# Fitting an antibody to a phage terminase small subunit

How does a binder cover an oily surface while satisfying the charges beside it? That is the problem at this site on a putative P27 family phage terminase small subunit from Pseudomonadota. Its helices present aromatic and aliphatic side chains, while nearby acidic groups are costly to remove from water without a partner.

The target sequence: MTTPKPPSHLKPATRKWWASVVADFELEPHHLRLLQLAAEAWDQAQTAREVLDRDGQTFLDRFGQPKERPEVGILQNARISFARLLRELALDGVDGPEAPRAPRTADYGARR

The starting antibody Fv: VH: EVTLKESGPALVKPTQTLTLTCTFSGFSLKSKNTGLGWIRQPPGKALEWLANIYKKDKKYYNPSLKNRLTISKDTSKNQVVLTMTNMDPVDTATYYCARTDIFGLDVWGQGTMVTVSS VL: DIQMTQSPSSLSASVGDRVTITCLASEDIMFALAWYQQKPGKAPKLLIYAALLLQSGVPSRFSGSGSGTDYTLTISSLQPEDFATYYCQQNFTSPLTFGGGTKVEIK

In silico complex, binder last:
């Protein structure tokens, strides 16, 4: 029996979070995939946030026009992905075999 | 559907051991990602976490109360039991049980008031 | 163990006000923070999990933000039914710990 270890590419705090979850719960392989994807989405969001904090949300292109940095979109997408992955992990991981299934959208999640 | 109910004595004398039972329905502690916790609240004061129990009898206790607390479960009866030794009047509180998942305490019982008094 | 420090301990606000409650963790808890609402005489109710996500049935005027050590619960337009005490709680690692609570009073 393999003890799940945190993926080495995650940031230190994110690896610690991953390790604490697997210490308390016995996750199936699909839960572990969701956990890893959520952890990766979180790290991507934080990396994008760090760039924006350092460099600002806009830059001037070669024509002098303000343009949005790519990290604005990356941050938004990473946060959306993170929220979807955590909601999926919560729905799939908590309820028993006969528990109702919620819609995957935020507006309908956990509706029961 | 998911419900939790605390039961136990309303009055306990100092030095006695308190035993509280949480009886739940609508979910199973055999579920891989489900645990159960105990929380107390003295009248007019903040919430204080006491203990959690998870799958495979993984147990955690509030370190300030560690030597006084024992948590156990009986999955066949859908019950979790908390014992707290050497009760003192400062332990007077409402005691709650709650279901925990990866993200927090998502369903709470109504609570049971325990008074510690001579 | 991770200590949670909530502020303010109490506040008074009018209906329609924007209310902000903060929670500081003694070490990095990433996003593993929950917010609870407790009305007088009732059990607590989960509002926000994973620092950011609304529990089912919670009005959209509630929002959570923060990461690392600094977290915020915001009520964008306070309603009369929001009179309650609010608690943060970290669930990054056991043992789980609560903040001291913030009592919100409606003027």
């Amino acid at each position: 029996m393999t003890t799940p270890k945190p993926p080495s590419h995650l940031k230190p705090a994110t690896r610690k979070w991953w390790a604490s979850v697997v210490a308390d719960f016995e996750l199936e392989p699909h839960h572990l995939r969701l956990l890893q994807l959520a952890a990766e989405a979180w790290d991507q969001a934080q990396t994008a946030r760090e760039v924006l904090d350092r460099d600002g949300q806009t830059f001037l292109d070669r024509f002098g026009q303000p343009k949005e940095r790519p990290e604005v979109g990356i941050l938004q997408n990473a946060r959306i992905s993170f929220a979807r992955l955590l909601r999926e992990l919560a729905l799939d991981g908590v309820d028993g075999p006969e528990a109702p299934r919620a819609p995957r959208t935020a507006d309908y999640g956990a509706r029961r | 559907e998911v419900t939790l109910k605390e039961s136990g004595p309303a009055l306990v004398k100092p030095t006695q051991t308190l035993t509280l039972t949480c009886t739940f329905s609508g979910f199973s502690l055999k579920s891989k990602n489900t645990g159960l916790g105990w929380i107390r609240q003295p009248p007019g004061k903040a919430l204080e976490w006491l203990a959690n129990i998870y799958k495979k009898d993984k147990k955690y206790y509030n370190p300030s109360l560690k030597n006084r607390l024992t948590i156990s479960k009986d999955t066949s009866k859908n019950q979790v039991v908390l014992t707290m030794t050497n009760m003192d009047p400062v332990d007077t509180a409402t005691y709650y049980c709650a279901r925990t998942d990866i993200f927090g305490l998502d369903v709470w019982g109504q609570g049971t008031m325990v008074t510690v008094s001579s | 163990d991770i200590q949670m420090t909530q502020s303010p301990s109490s506040l008074s606000a009018s209906v329609g006000d924007r209310v902000t409650i903060t929670c500081l963790a003694s070490e990095d808890i990433m996003f593993a923070l929950a917010w609870y609402q407790q009305k007088p005489g009732k059990a607590p109710k989960l509002l926000i999990y994973a620092a950011l996500l609304l529990q089912s049935g919670v009005p959209s005027r509630f929002s959570g933000s923060g990461s690392g050590t600094d977290y915020t619960l915001t009520i964008s337009s306070l309603q009369p039914e929001d009179f309650a005490t609010y608690y943060c709680q970290q669930n990054f690692t056991s043992p789980l710990t609560f903040g001291g609570g913030t009592k919100v009073e409606i003027k």

Binder residues carry H: or L: for the heavy or light chain, and target residues have no prefix. Numbering is sequential along each chain and follows no antibody scheme. Each variant is built on, and compared with, the best so far, our working design. All structures and binding effects here come from computation, not measurement.

## H:Y54E and H:K58L

H:Y54 rests against D24 and F25, while H:K58 grazes A23 and D24. True or false: H:Y54E with H:K58L costs predicted binding?

True, and the loss is large, with no reliable pose. Glutamate may be repelled by D24 while giving up ring packing, but we cannot separate the two mutations.

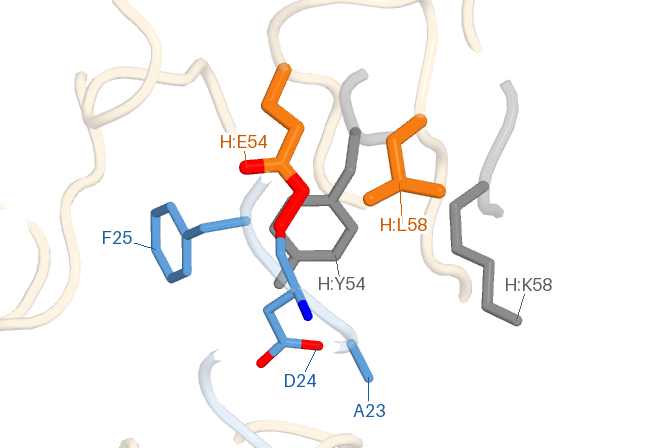
H:Y54E and H:K58L near A23, D24 and F25, with old side chains gray, new ones orange and target residues blue. Only one of the repeated predictions is pictured each time, with dashes for its possible hydrogen bonds; the text follows the consensus of the predictions, so the two can differ.

## H:I102F and L:F92D

H:I102 nestles among V21, F25 and L89. L:F92 lies against K16 and W17, its backbone hydrogen-bonded to S20. Does H:I102F with L:F92D improve predicted binding?

No, it makes it far worse, and the binder's placement becomes uncertain. The new ring may be too bulky, or aspartate may be a poor cover for W17.

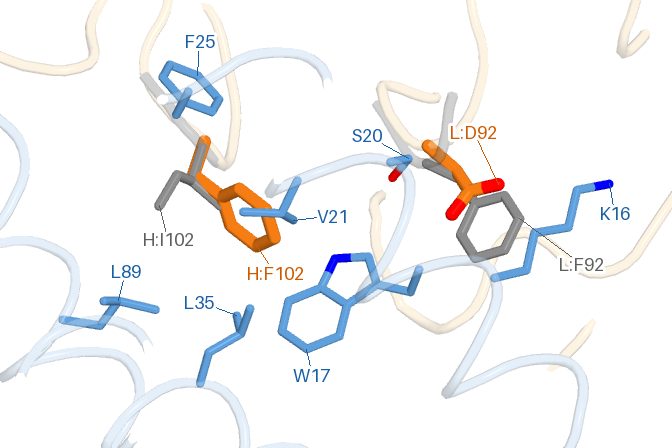
H:I102F and L:F92D, overlaid on the earlier pose, with K16, W17, V21, F25 and L89.

## L:F31L

L:F31 sits among W17, W42, F82 and L86. How does the L:F31L variant compare with the working design?

It is predicted to bind far more weakly, without a dependable pose. Leucine is still oily, so this aromatic cluster probably needs a particular shape too.

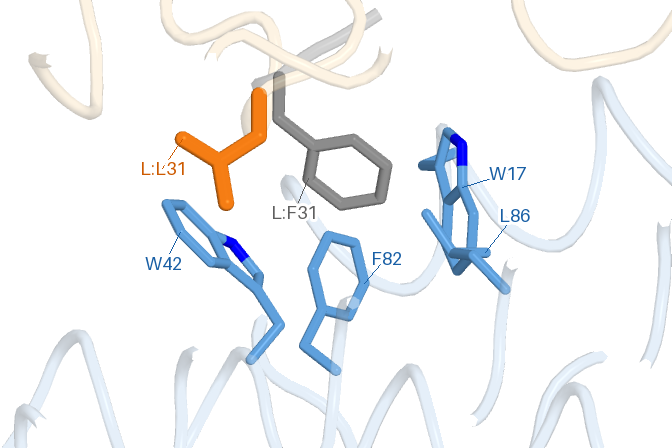
L:F31L among W17, W42, F82 and L86.

## H:K56Y and L:A50M

H:K56 forms a salt bridge with E26, and L:A50 just reaches L86. True or false: H:K56Y with L:A50M weakens modelled binding?

True, severely, and no trustworthy complex emerges. Tyrosine lacks the charge for that bridge, and methionine may crowd L86. Either could be responsible.

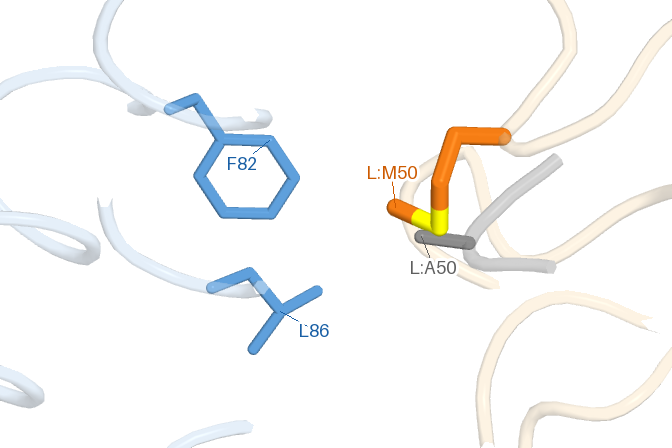
L:A50M beside F82 and L86.

## L:F31W

Return to L:F31, against W17, W42, F82 and L86. Does L:F31W improve predicted binding?

No, it is far worse, with no clear pose. Since leucine also fares badly, the likely requirement is a flat ring of about phenylalanine's size.

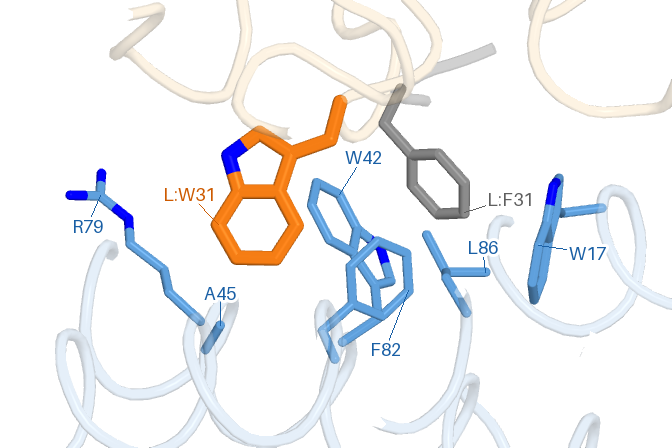
L:F31W with W17, W42, A45, R79, F82 and L86.

## L:Y49E

The framework residue L:Y49 brushes R87. How would you expect L:Y49E to bind relative to the working design?

More weakly, the prediction says. The glutamate only grazes A90 and forms no salt bridge with R87, so it may lose water without gaining a partner.

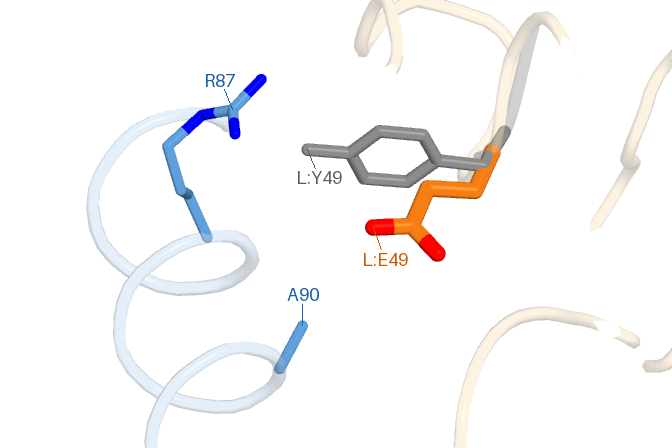
L:Y49E near R87 and A90.

## H:Y60H and H:I102S

H:Y60 leans on D24 and hydrogen-bonds to it, while H:I102 meets V21, F25 and L89. True or false: H:Y60H with H:I102S sacrifices computed binding?

True, a great deal, leaving the pose unresolved. Serine probably leaves the oily patch uncovered, though the shorter histidine may also miss D24.

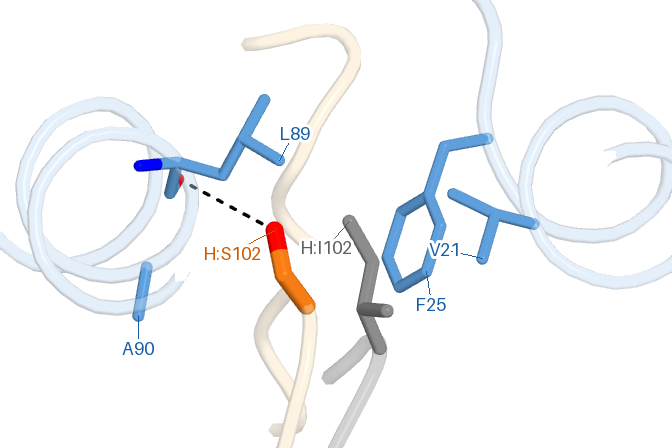
H:I102S with V21, F25, L89 and A90.

## L:E27Q

L:E27 makes only glancing contact with K16. Does L:E27Q strengthen predicted binding?

No, it weakens it greatly, and no convincing pose remains. Lost attraction to the lysine may contribute, but so faint a contact does not explain so large an effect.

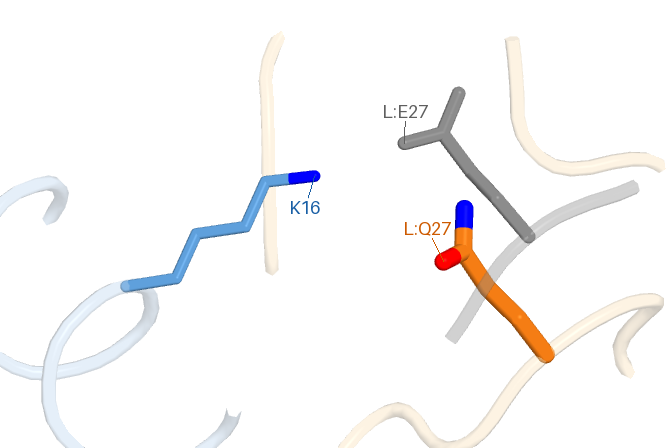
L:E27Q beside K16.

## H:S31R and L:F31V

H:S31 skims G93 and V94, and L:F31 occupies the cluster around W17. How does H:S31R with L:F31V compare with the working design?

Its computed binding is far weaker, with no reliable placement. Losing the ring is a plausible cause, given L:F31L, but the arginine's share is unknown.

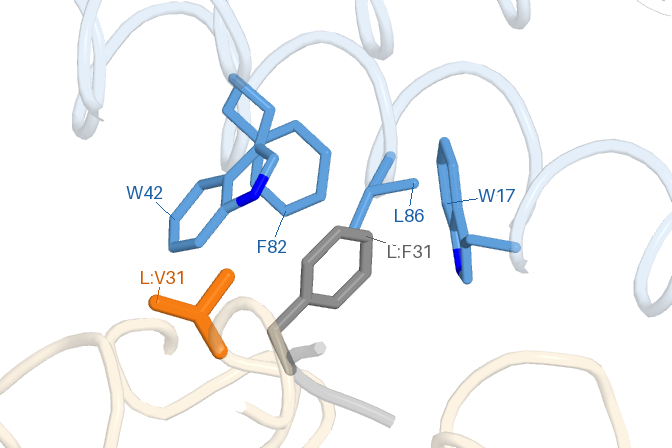
L:F31V among W17, W42, F82 and L86.

## L:L52F

L:L52 lightly touches W42 and F82. True or false: L:L52F costs the binder some predicted binding?

False; it gains, and this variant becomes the working design. L:F52 settles against F82 and A83, probably because a broad ring covers surface that leucine hardly reaches.

The pose also shifts. H:T34 and H:R99 now meet L91, H:K32 gains L27 but loses its salt bridge to E28, and H:N33 leaves G93. Some of the benefit may therefore arise far from the mutation.

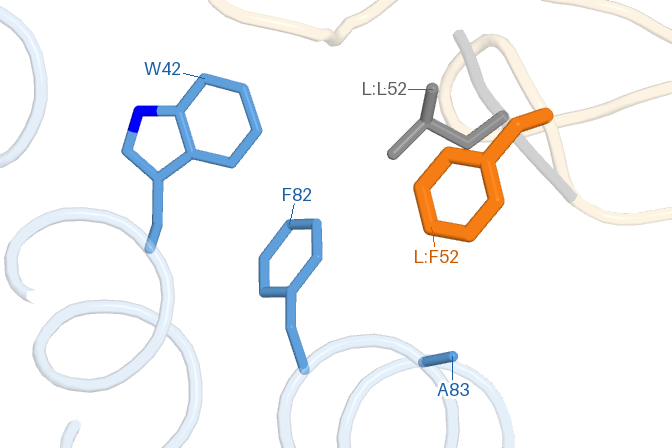
L:L52F with W42, F82 and A83.

## H:F103P and L:M30I

H:F103 covers L86, L89 and A90, while L:M30 contacts T14, W17 and W42. Does H:F103P with L:M30I improve modelled binding?

No, it is far worse, and the pose is uncertain. Proline removes an aromatic surface and may distort the loop, but this pair alone cannot assign blame.

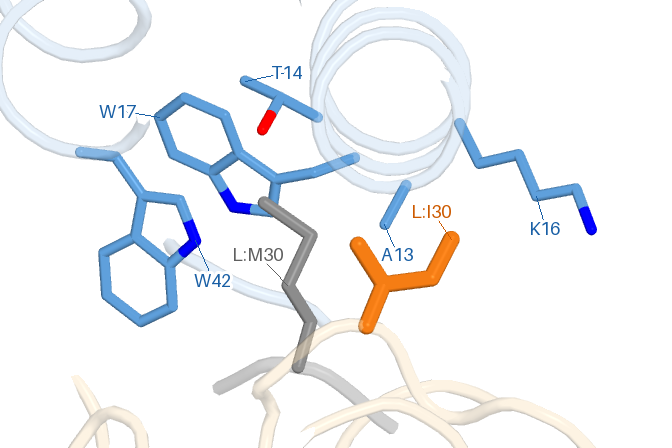
L:M30I near A13, T14, K16, W17 and W42.

## H:F103V and L:F92W

H:F103 lies over L86, L89 and A90, and L:F92 over K16 and W17. How does H:F103V with L:F92W fare against the working design?

It is expected to bind far more weakly, with no dependable complex. Valine may underfill one patch, or tryptophan may overfill the other.

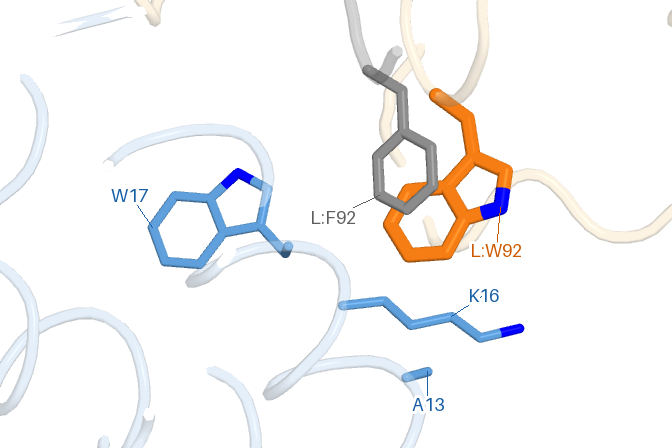
L:F92W beside A13, K16 and W17.

## H:K32G and L:M30I

H:K32 runs along E26, L27 and E28, sharing a backbone hydrogen bond with E26. L:M30 touches T14, W17 and W42. True or false: H:K32G with L:M30I loses predicted binding?

False; it improves, and both mutations join L:L52F in the working design. H:G32 keeps the backbone bond, and L:I30 rests on A13 and W17. Elsewhere, H:K55 packs against E26, H:I102 reaches L27, and H:D106 hydrogen-bonds to the backbone of G93.

Glycine may let its loop settle, while isoleucine keeps an oily cover on W17. Neither earns the credit alone, but tolerance of L:M30I here points to H:F103P as the likelier cause of that earlier pair's loss.

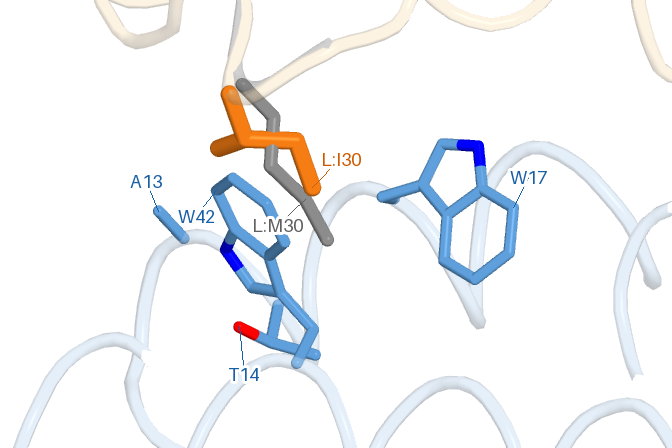
L:M30I with A13, T14, W17 and W42.

## L:A50I

L:A50 makes slight contact with L86. Does L:A50I improve computed binding?

No, it makes it far worse, even though isoleucine meets F82 and L86. The pose shifts and gains other contacts, but H:T34 and H:R99 leave L91, and the salt bridge from H:K55 to E26 breaks. Bulk here may lever the binder out of position, which would also fit the variant containing L:A50M.

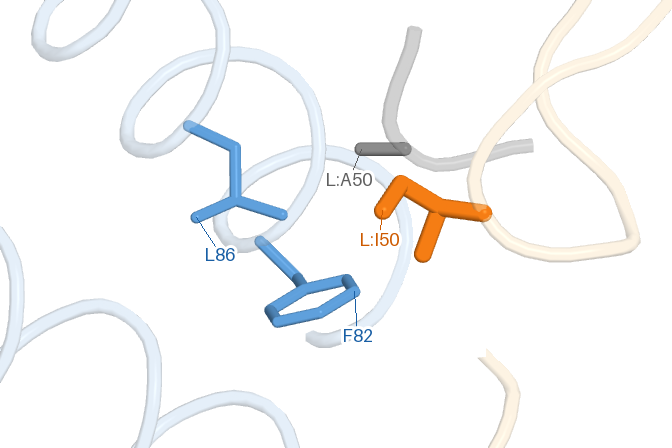
L:A50I beside F82 and L86.

## L:Q55L and L:F92D

L:Q55 rests against D92. L:F92 covers K16 and W17 and bonds to S20 through its backbone. How does L:Q55L with L:F92D compare with the working design?

Predicted binding is far weaker, with no settled pose. Both variants containing L:F92D fare badly, which casts suspicion on it, though leucine may also be a poor neighbour for the target's D92.

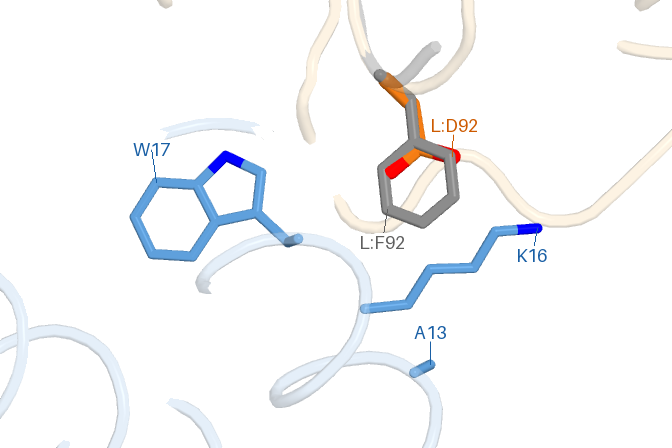
L:F92D, overlaid on the earlier pose, with A13, K16 and W17.

## H:Y54F

H:Y54 lies against D24 and F25. True or false: H:Y54F gives up some modelled binding?

True, it does. The ring still meets both residues, so the contacts do not explain the loss. The hydroxyl may suit the polar surroundings of D24.

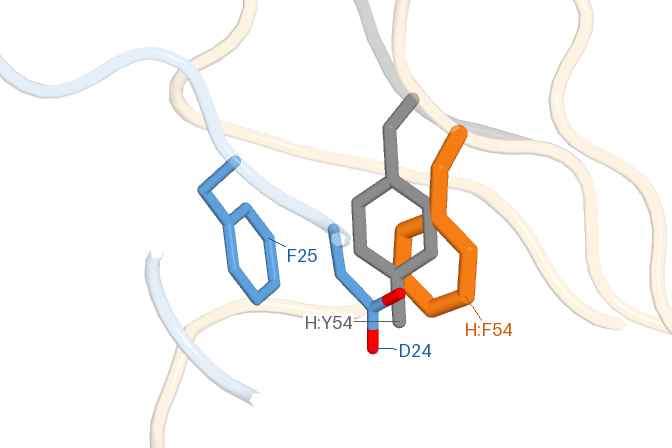
H:Y54F beside D24 and F25.

## H:N33L

H:N33 now only brushes F25, E26, L27, H31 and L91. Does H:N33L improve predicted binding?

No, it is far worse. Leucine presses against L27, H31 and L89, and the pose shifts, bringing L:F52 onto W42 and R79. Meanwhile H:T34 loses L91, H:Y54 loses D24, and H:K55 loses its bridge to E26. The new packing apparently cannot repay those losses.

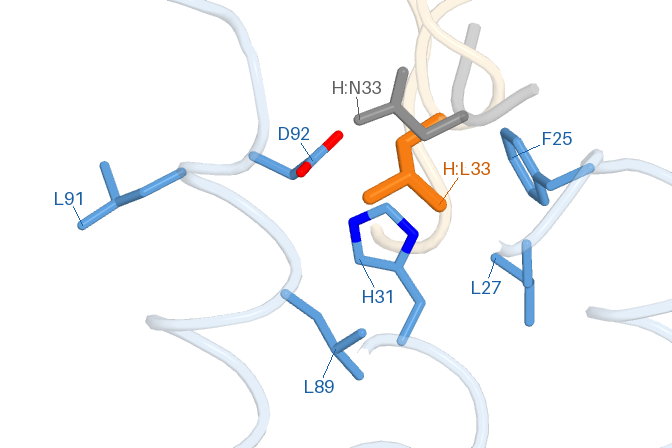
H:N33L with F25, L27, H31, L89, L91 and D92.

## H:G35Y

H:G35 sits just within reach of F25. How does H:G35Y bind compared with the working design?

Far more weakly, by prediction. Tyrosine lies against F25, but the binder moves. Despite new contacts with A23, W42 and R79, H:T34 parts from L91 and H:K55 from E26. The original pose probably has no room for this ring.

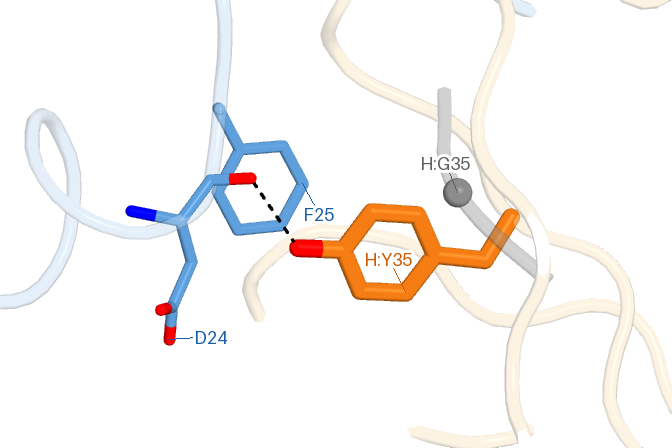
H:G35Y beside D24 and F25.

## What this target wants

The best design carries H:K32G, L:M30I and L:L52F. It is predicted to bind far better than the start, with a confidently modelled interface.

Its sequence: VH: EVTLKESGPALVKPTQTLTLTCTFSGFSLKSGNTGLGWIRQPPGKALEWLANIYKKDKKYYNPSLKNRLTISKDTSKNQVVLTMTNMDPVDTATYYCARTDIFGLDVWGQGTMVTVSS VL: DIQMTQSPSSLSASVGDRVTITCLASEDIIFALAWYQQKPGKAPKLLIYAAFLLQSGVPSRFSGSGSGTDYTLTISSLQPEDFATYYCQQNFTSPLTFGGGTKVEIK

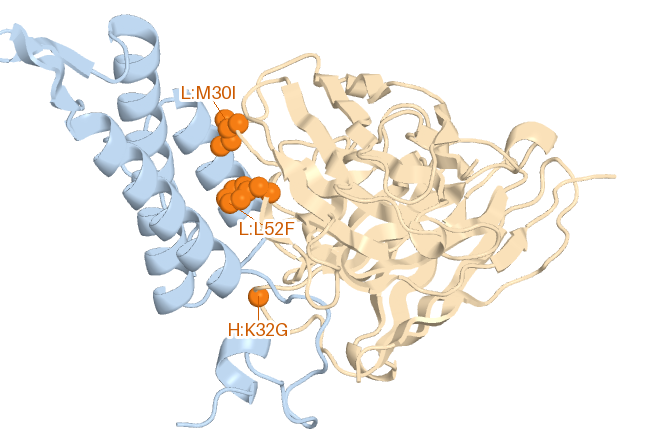
The final complex, with the target pale blue, the binder pale orange and side chains that differ from the start as orange spheres.

The predictions favor closely fitted hydrophobic side chains over the helices. The clearest cases are phenylalanine at L:31, against W17, W42 and F82, and at L:52, against F82 and A83. Paired mutations give less direct support for keeping L:F92 on K16 and W17, H:I102 on V21 and F25, and H:F103 on L86 and L89. H:G32 and L:I30 are favored together.

Along the acidic edge, the favored design sets H:Y54 and H:Y60 against D24 and pairs H:K55 and H:K56 with E26. The predictions also favor keeping L:E27 and L:Y49, however slight their starting contacts look.

They disfavor trading the hydrophobic anchors for small or charged residues, and placing bulky hydrophobic groups at L:50, H:33 or H:35. At each of those three positions, added local packing comes with a shifted pose, less contact with L91 and a broken salt bridge to E26.